Engineer: The target is a bacterial HK97 gp10 family phage protein.

Target sequence: MPKKQSIPPEIQAEVLKIVEEFNLKTFKAEQNPILTAIFGKTKRGFAARFKGKFLYLDRTDRGRPSEICRLTWNGKIDNWGFAIYRHSRNFYDPAEWMFPGAGYVNGTVEGAMKAGMEAYPM

Starting nanobody, numbered sequentially: QVQLQESGGGLVQPGGSLRLSCAASGFTFSKHNMYWVRQAPEKGLEWVSVIFPGGSNTYYADSVKGRFTVSRDNAKNTLYLQMNSLKPEDAAQYYCAKYEEVESGGMELVRGQGTQVTVSS

Predicted complex (target, then binder):
Amino acid sequence: MPKKQSIPPEIQAEVLKIVEEFNLKTFKAEQNPILTAIFGKTKRGFAARFKGKFLYLDRTDRGRPSEICRLTWNGKIDNWGFAIYRHSRNFYDPAEWMFPGAGYVNGTVEGAMKAGMEAYPM
Amino acid sequence: QVQLQESGGGLVQPGGSLRLSCAASGFTFSKHNMYWVRQAPEKGLEWVSVIFPGGSNTYYADSVKGRFTVSRDNAKNTLYLQMNSLKPEDAAQYYCAKYEEVESGGMELVRGQGTQVTVSS
């Protein structure tokens, strides 16, 4: 029986760093430093959730979380599996690859976030 | 310059098998996702399969799952599609493809000339 492998804590920490750096780099033009100092973090970045072998990447749109994609841990930080979330069907679809931005998917967390932004512009 | 050359198509009876090959050059093959797509007459382009650079992540359209197997040989810069239990609805021009970055900041699917698969009695 193959064992279900959870994402190791050190990998979770690395993912969170990647997501934070991506958010700062990508949404810097949308940040106003004065407003950020007054109101805190931007509301348009990615957030990571971990459950078992899955990494879920969500974005916030006007305060409401929105599912973007799910990545599957395969033992290497640059070899994640990928499924785009299909809002019309409310599930992560590993068989959907003709969406805008699919070409950014490359096994990395950054590539997945680029793909999600193109697929679901906010 | 990206070059993709498909081969291995032909005429087969329903239930038969074919193995398609795609010779790639002009890019670092081992670092890119590779796709199979197909187009039947009077139909749009249909995605068939994708394989990630390491070869361990593979995905298939529901219509071919369990019958088709994608693989790659990074040392030979070659992509493969093993097609078993072929059906008349699998008849199409099959293309090897990859995404290429464009100046506008997006990606476009680049494909070869294709190879024809015909399934008939």

Analyst: All structures and outcomes here are computed predictions, untested by experiment.

Engineer: What does Tyr99→Leu + Met107→Leu do in the binder's CDR3?

Analyst: The candidate is predicted to bind much more weakly. In the parent, our best design so far, Tyr99 hydrogen-bonds to the target's Trp97 backbone and touches Ala102 and Gly103, while Met107 rests against target Gly103 and Tyr104. The leucines may lack that reach, but the candidate has no reliable pose to inspect.

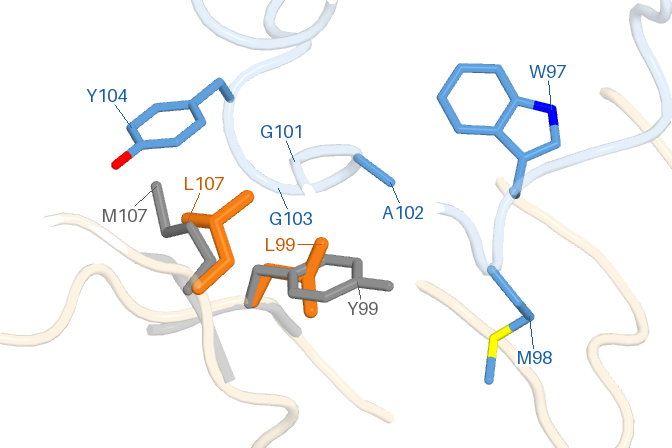
Tyr99→Leu + Met107→Leu overlaid on the parent's pose, with old side chains gray, new ones orange and target residues, including Trp97, Gly103 and Tyr104, blue. Here and below, any dashes link polar atoms that lie close in one sampled model; the text counts only contacts that most of the models share.

Engineer: And Asn33→Leu + Ser56→Asp + Tyr99→Trp, one in each CDR?

Analyst: This is predicted to bind more tightly and becomes the parent. Asn33's hydrogen bond to the target's Val105 backbone gives way to leucine packing against Trp97, Val105 and Asn106. Asp56 keeps serine's bond to target Asn79. Trp99 still meets target Ala102 and Gly103 but loses the bond to Trp97, and binder Gly105 loses its bond to target Tyr104. Added nonpolar contact may outweigh those losses, though no replacement is isolated.

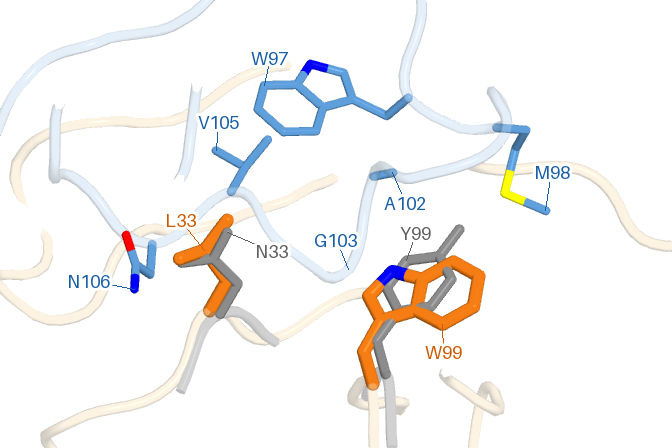
Tyr99→Trp + Asn33→Leu beside target Trp97, Ala102, Gly103, Val105 and Asn106.

Engineer: What about Asn57→Ile + Glu103→Pro?

Analyst: Predicted binding is much tighter, so both carry forward. In CDR2, Asn57 hydrogen-bonds to target Asn74 and the Asn79 backbone; isoleucine instead lies against both and Gly81. This polar patch may reward a close fit over hydrogen bonds, which compete with water. Binder position 103 makes no lasting contact either way, although proline could contribute by stiffening CDR3.

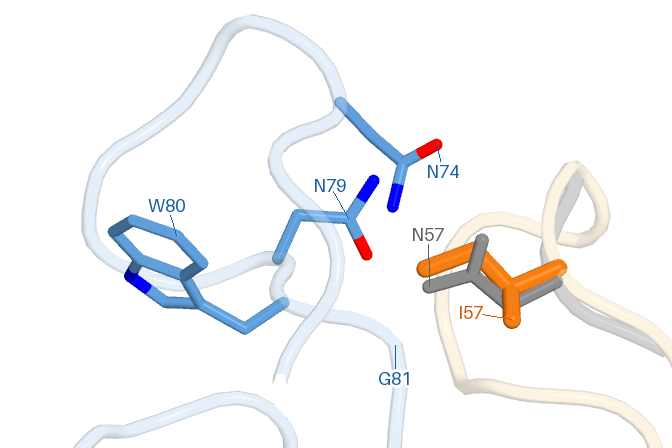
Asn57→Ile beside target Asn74, Asn79 and Gly81.

Engineer: How does Tyr59→Asp + Gly105→Glu fare?

Analyst: It is predicted to bind far more weakly, with no dependable pose. The parent's Tyr59, in CDR2, bonds to the target's Phe82 backbone and leans on Pro94 and Trp97, a span aspartate probably cannot cover. Binder Gly105 only grazes target Tyr104, but adding charge there may also matter.

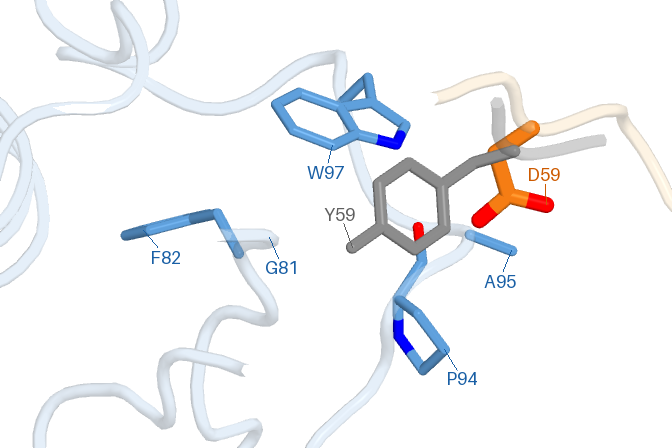
Tyr59→Asp near target Phe82, Pro94 and Trp97.

Engineer: What happens with Leu33→Gln + Phe52→Met + Asp56→His?

Analyst: Much weaker binding is predicted. Gln33 swaps leucine's packing for bonds to the target's Ala102 and Val105 backbones and contact with Gly103. In CDR2, Met52 keeps phenylalanine's contacts with target Trp97 and Val105 but exchanges Gly107 for Asn106. His56 loses the bond to target Asn79. Despite gains elsewhere, binder Ile57 and Tyr59 lose some packing, suggesting that CDR2 sits less snugly.

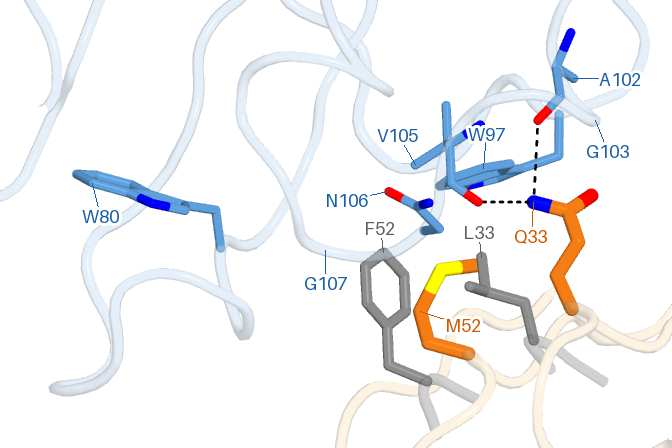
Phe52→Met + Leu33→Gln among target Trp97, Ala102, Val105 and Gly107.

Engineer: And Leu33→Asn + Ile57→Asn + Val102→Thr?

Analyst: That candidate is expected to bind much more weakly. Asn33 regains its bond to the target's Val105 backbone, and Asn57 bonds to target Asn74, Asn79 and Trp80. Binder position 102 has no persistent contact before or after. The hydrogen bonds seem a poor exchange for the leucine and isoleucine packing.

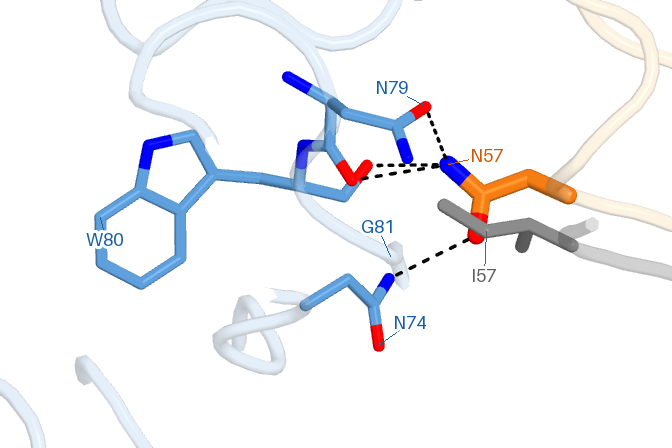
Ile57→Asn with target Asn74, Asn79 and Trp80.

Engineer: What comes of Leu33→Gln + Phe52→Asn?

Analyst: Binding is predicted to be far weaker, and the pose is uncertain. The parent's Leu33 and Phe52 both press against target Trp97 and Val105, so two polar amides probably cover this hydrophobic surface poorly.

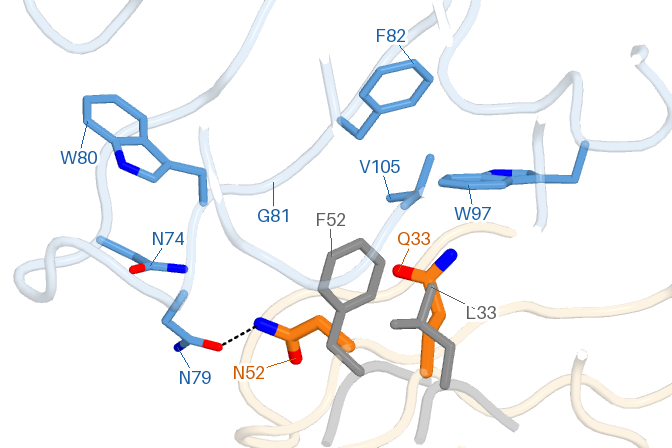
Phe52→Asn + Leu33→Gln near target Trp80, Trp97 and Val105.

Engineer: How about Phe52→His + Ile57→Leu?

Analyst: The pair is predicted to bind much more weakly. His52 only brushes target Trp97, Val105 and Gly107, where phenylalanine packs. Leu57 retains target Asn79 but loses Asn74 and Gly81. Leucine is about as nonpolar as isoleucine, so branching may matter, though the histidine could also explain the decline.

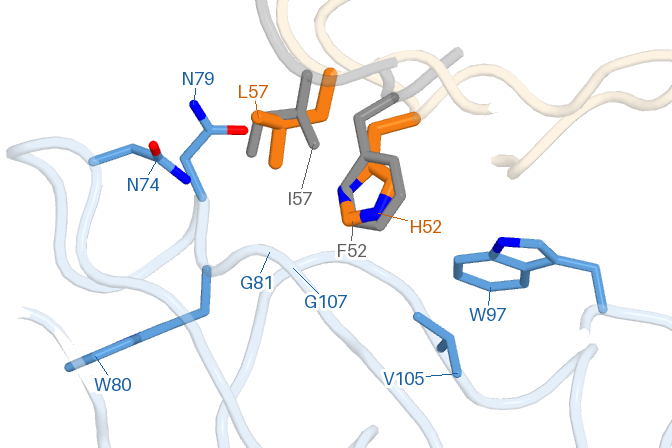
Phe52→His + Ile57→Leu beside target Asn74, Asn79, Trp97 and Val105.

Engineer: And Leu33→Phe + Ile57→Leu?

Analyst: Modelled binding is much weaker, without a trustworthy pose. Phenylalanine may crowd the space Leu33 fills beside target Trp97, Val105 and Asn106, and Leu57 may again fit less well than isoleucine.

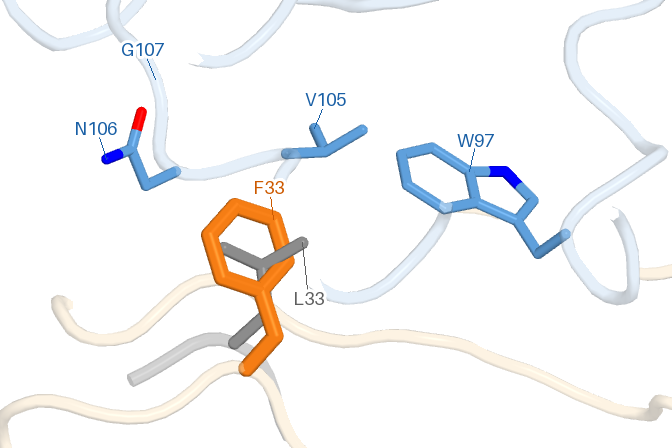
Leu33→Phe near target Trp97, Val105 and Asn106.

Engineer: What does Leu33→Glu + Ile57→Leu + Met107→Ser give?

Analyst: A candidate predicted to bind far more weakly. Its placement is unresolved, but besides reshaping position 57, it plausibly puts a charge against target Trp97 and Val105 and removes methionine's reach to target Gly103 and Tyr104.

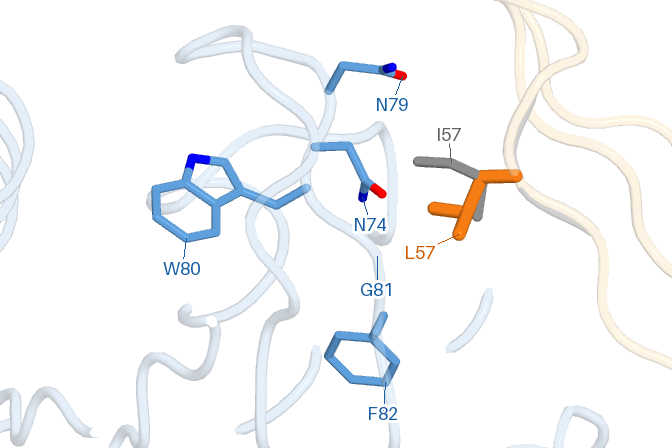
Ile57→Leu overlaid on the parent's pose, near target Asn74, Asn79 and Gly81.

Engineer: What about Val50→Met + Ile57→His, both in CDR2?

Analyst: Predicted binding is much weaker. Met50 touches target Trp97 as valine does. His57 bonds to target Asn74 and the Asn79 backbone while contacting Trp80 and Gly81. Binder Leu33 loses target Asn106, but binder Tyr35 gains interactions, so the contacts do not readily explain the drop.

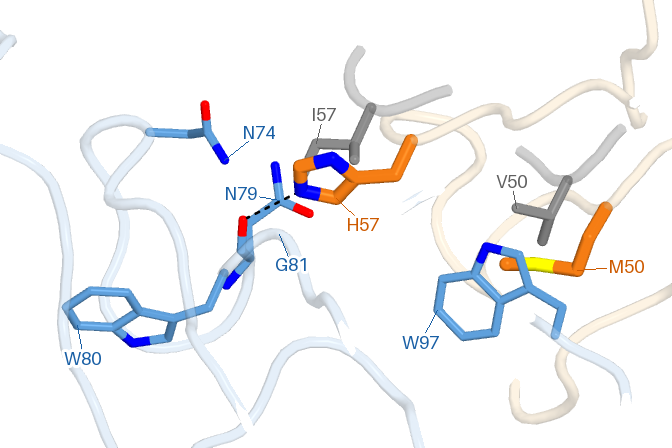
Ile57→His + Val50→Met with target Asn74, Asn79, Trp80 and Trp97.

Engineer: And Leu33→Gln + Ile57→Asn + Trp99→Tyr?

Analyst: This one is expected to bind far more weakly, and its contacts cannot be assigned. Tyrosine reaches target Ala102 and Gly103 in the starting design, as tryptophan does now, so lost nonpolar packing at binder positions 33 and 57 is a plausible cause.

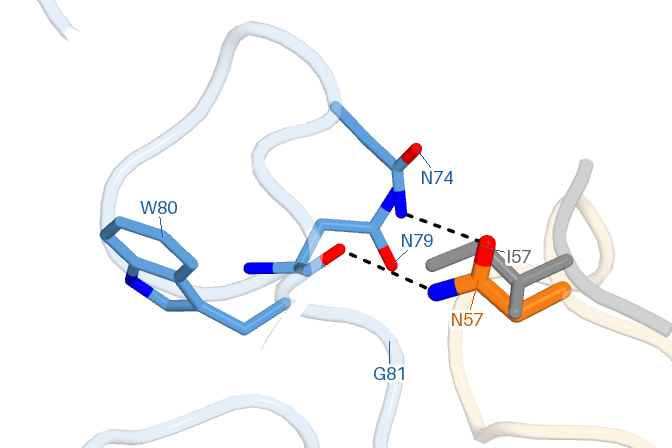
Ile57→Asn beside target Asn74, Asn79 and Gly81.

Engineer: How does Leu33→Tyr + Tyr59→Trp + Leu109→Thr do?

Analyst: It is predicted to bind much more weakly, with no settled pose. Larger rings may disturb Leu33's fit at target Val105 and Tyr59's bond to the target's Phe82 backbone. Leu109, in CDR3, has only a glancing contact with target Met98 to lose.

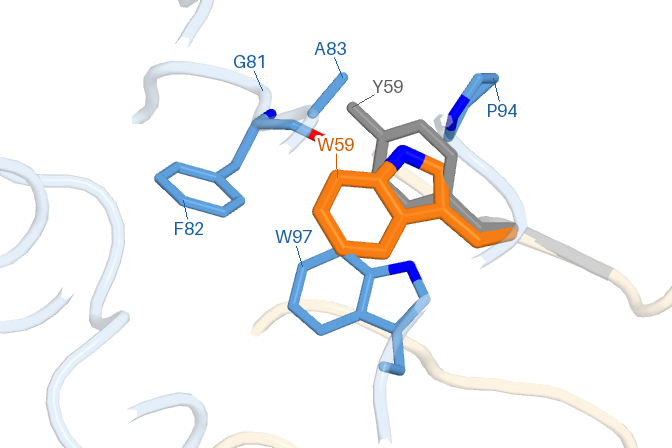
Tyr59→Trp overlaid on the parent's pose, near target Phe82, Pro94 and Trp97.

Engineer: What follows from Tyr35→Arg + Ile57→Gln + Tyr59→Arg?

Analyst: Far weaker binding is predicted, and the geometry is unreliable. Both parent tyrosines lie against target Trp97. Arginine can stack on tryptophan, but two flexible, charged side chains probably substitute poorly here, while glutamine may forfeit isoleucine's fit near target Asn79.

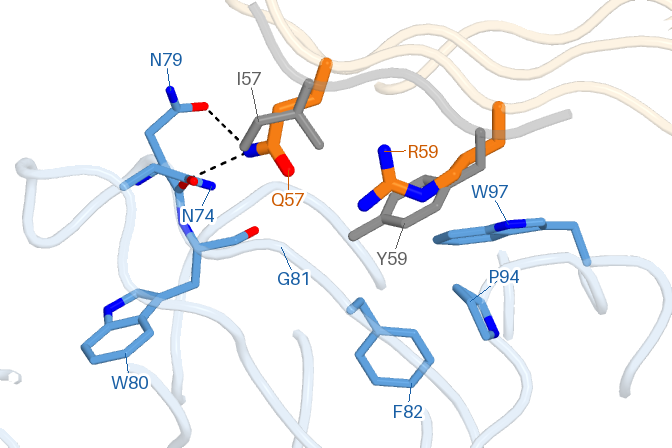
Ile57→Gln + Tyr59→Arg among target Asn74, Asn79, Phe82 and Trp97.

Engineer: And Asp56→His + Tyr59→Ile?

Analyst: The candidate is predicted to bind much more weakly. His56 merely skims target Asn79, where aspartate forms a hydrogen bond. Ile59 keeps target Trp97 but loses Pro94 and, lacking a hydroxyl, the Phe82 bond. Binder Ile57 also slips from target Asn74 and Gly81, suggesting these CDR2 neighbours support one another.

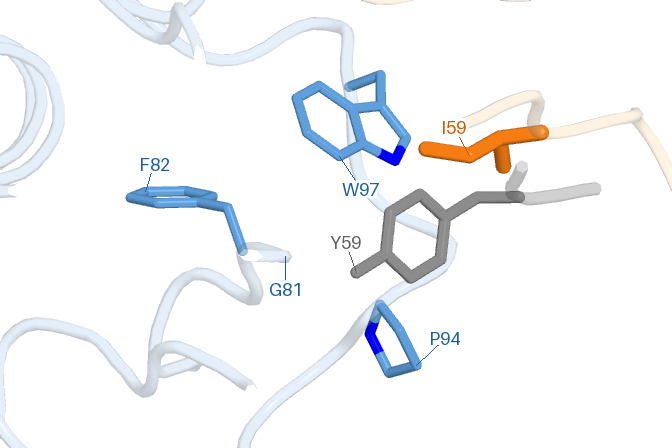
Tyr59→Ile beside target Phe82, Pro94 and Trp97.

Engineer: What about Tyr35→Ile + Leu109→Ile?

Analyst: Computed binding is much weaker. In CDR1, Ile35 gives up tyrosine's packing against target Trp97 and hardly reaches Met98. Ile109 meets target Met98 more fully and binder Glu101 gains a bond to target Tyr104, yet binder Leu33 and Ile57 lose contacts. The gains apparently cannot offset the lost packing.

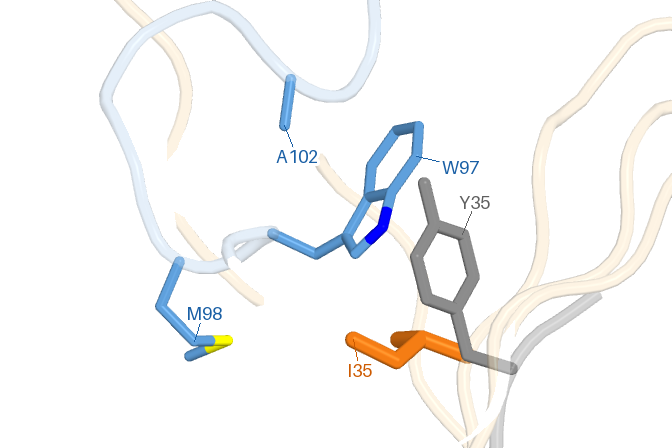
Tyr35→Ile near target Trp97, Met98 and Ala102.

Engineer: Which design is best overall?

Analyst: The one carrying Asn33→Leu + Ser56→Asp + Asn57→Ile + Tyr99→Trp + Glu103→Pro. It is predicted to bind much more tightly than the start, with a confidently modelled interface.

Final sequence: QVQLQESGGGLVQPGGSLRLSCAASGFTFSKHLMYWVRQAPEKGLEWVSVIFPGGDITYYADSVKGRFTVSRDNAKNTLYLQMNSLKPEDAAQYYCAKWEEVPSGGMELVRGQGTQVTVSS

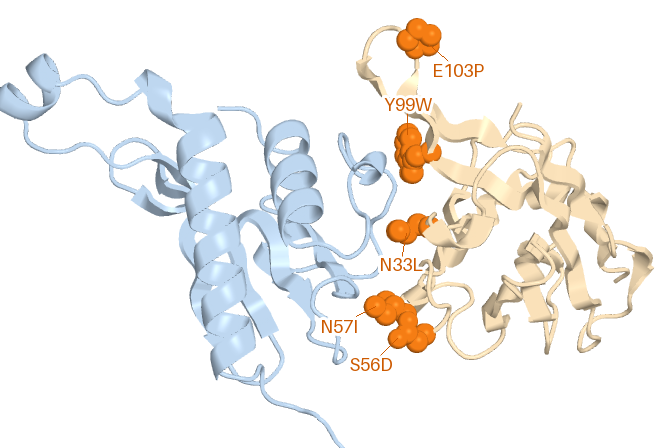
The final complex, with the target pale blue, the binder pale orange and side chains differing from the start as orange spheres.

Engineer: What does this target want from a binder?

Analyst: The predictions favor nonpolar and aromatic side chains around target Trp97, supplied by binder Leu33, Tyr35, framework Trp47, Val50, Phe52 and Tyr59. Leu33 and Phe52 also cover target Val105, while Tyr59 adds a hydrogen bond to the target's Phe82 backbone. Near target Asn79, they favor beta-branched Ile57 beside a hydrogen-bonding residue such as Asp56. In CDR3, large side chains, Trp99 and Met107, cover target Ala102 through Tyr104.

They disfavor polar residues or bulky rings at binder position 33, giving up the rings of Tyr35, Phe52 or Tyr59, and exchanging Ile57, even for leucine. Every candidate combines replacements, so these individual preferences remain inferences, but extra hydrogen bonds repeatedly fail to make up for disturbed packing.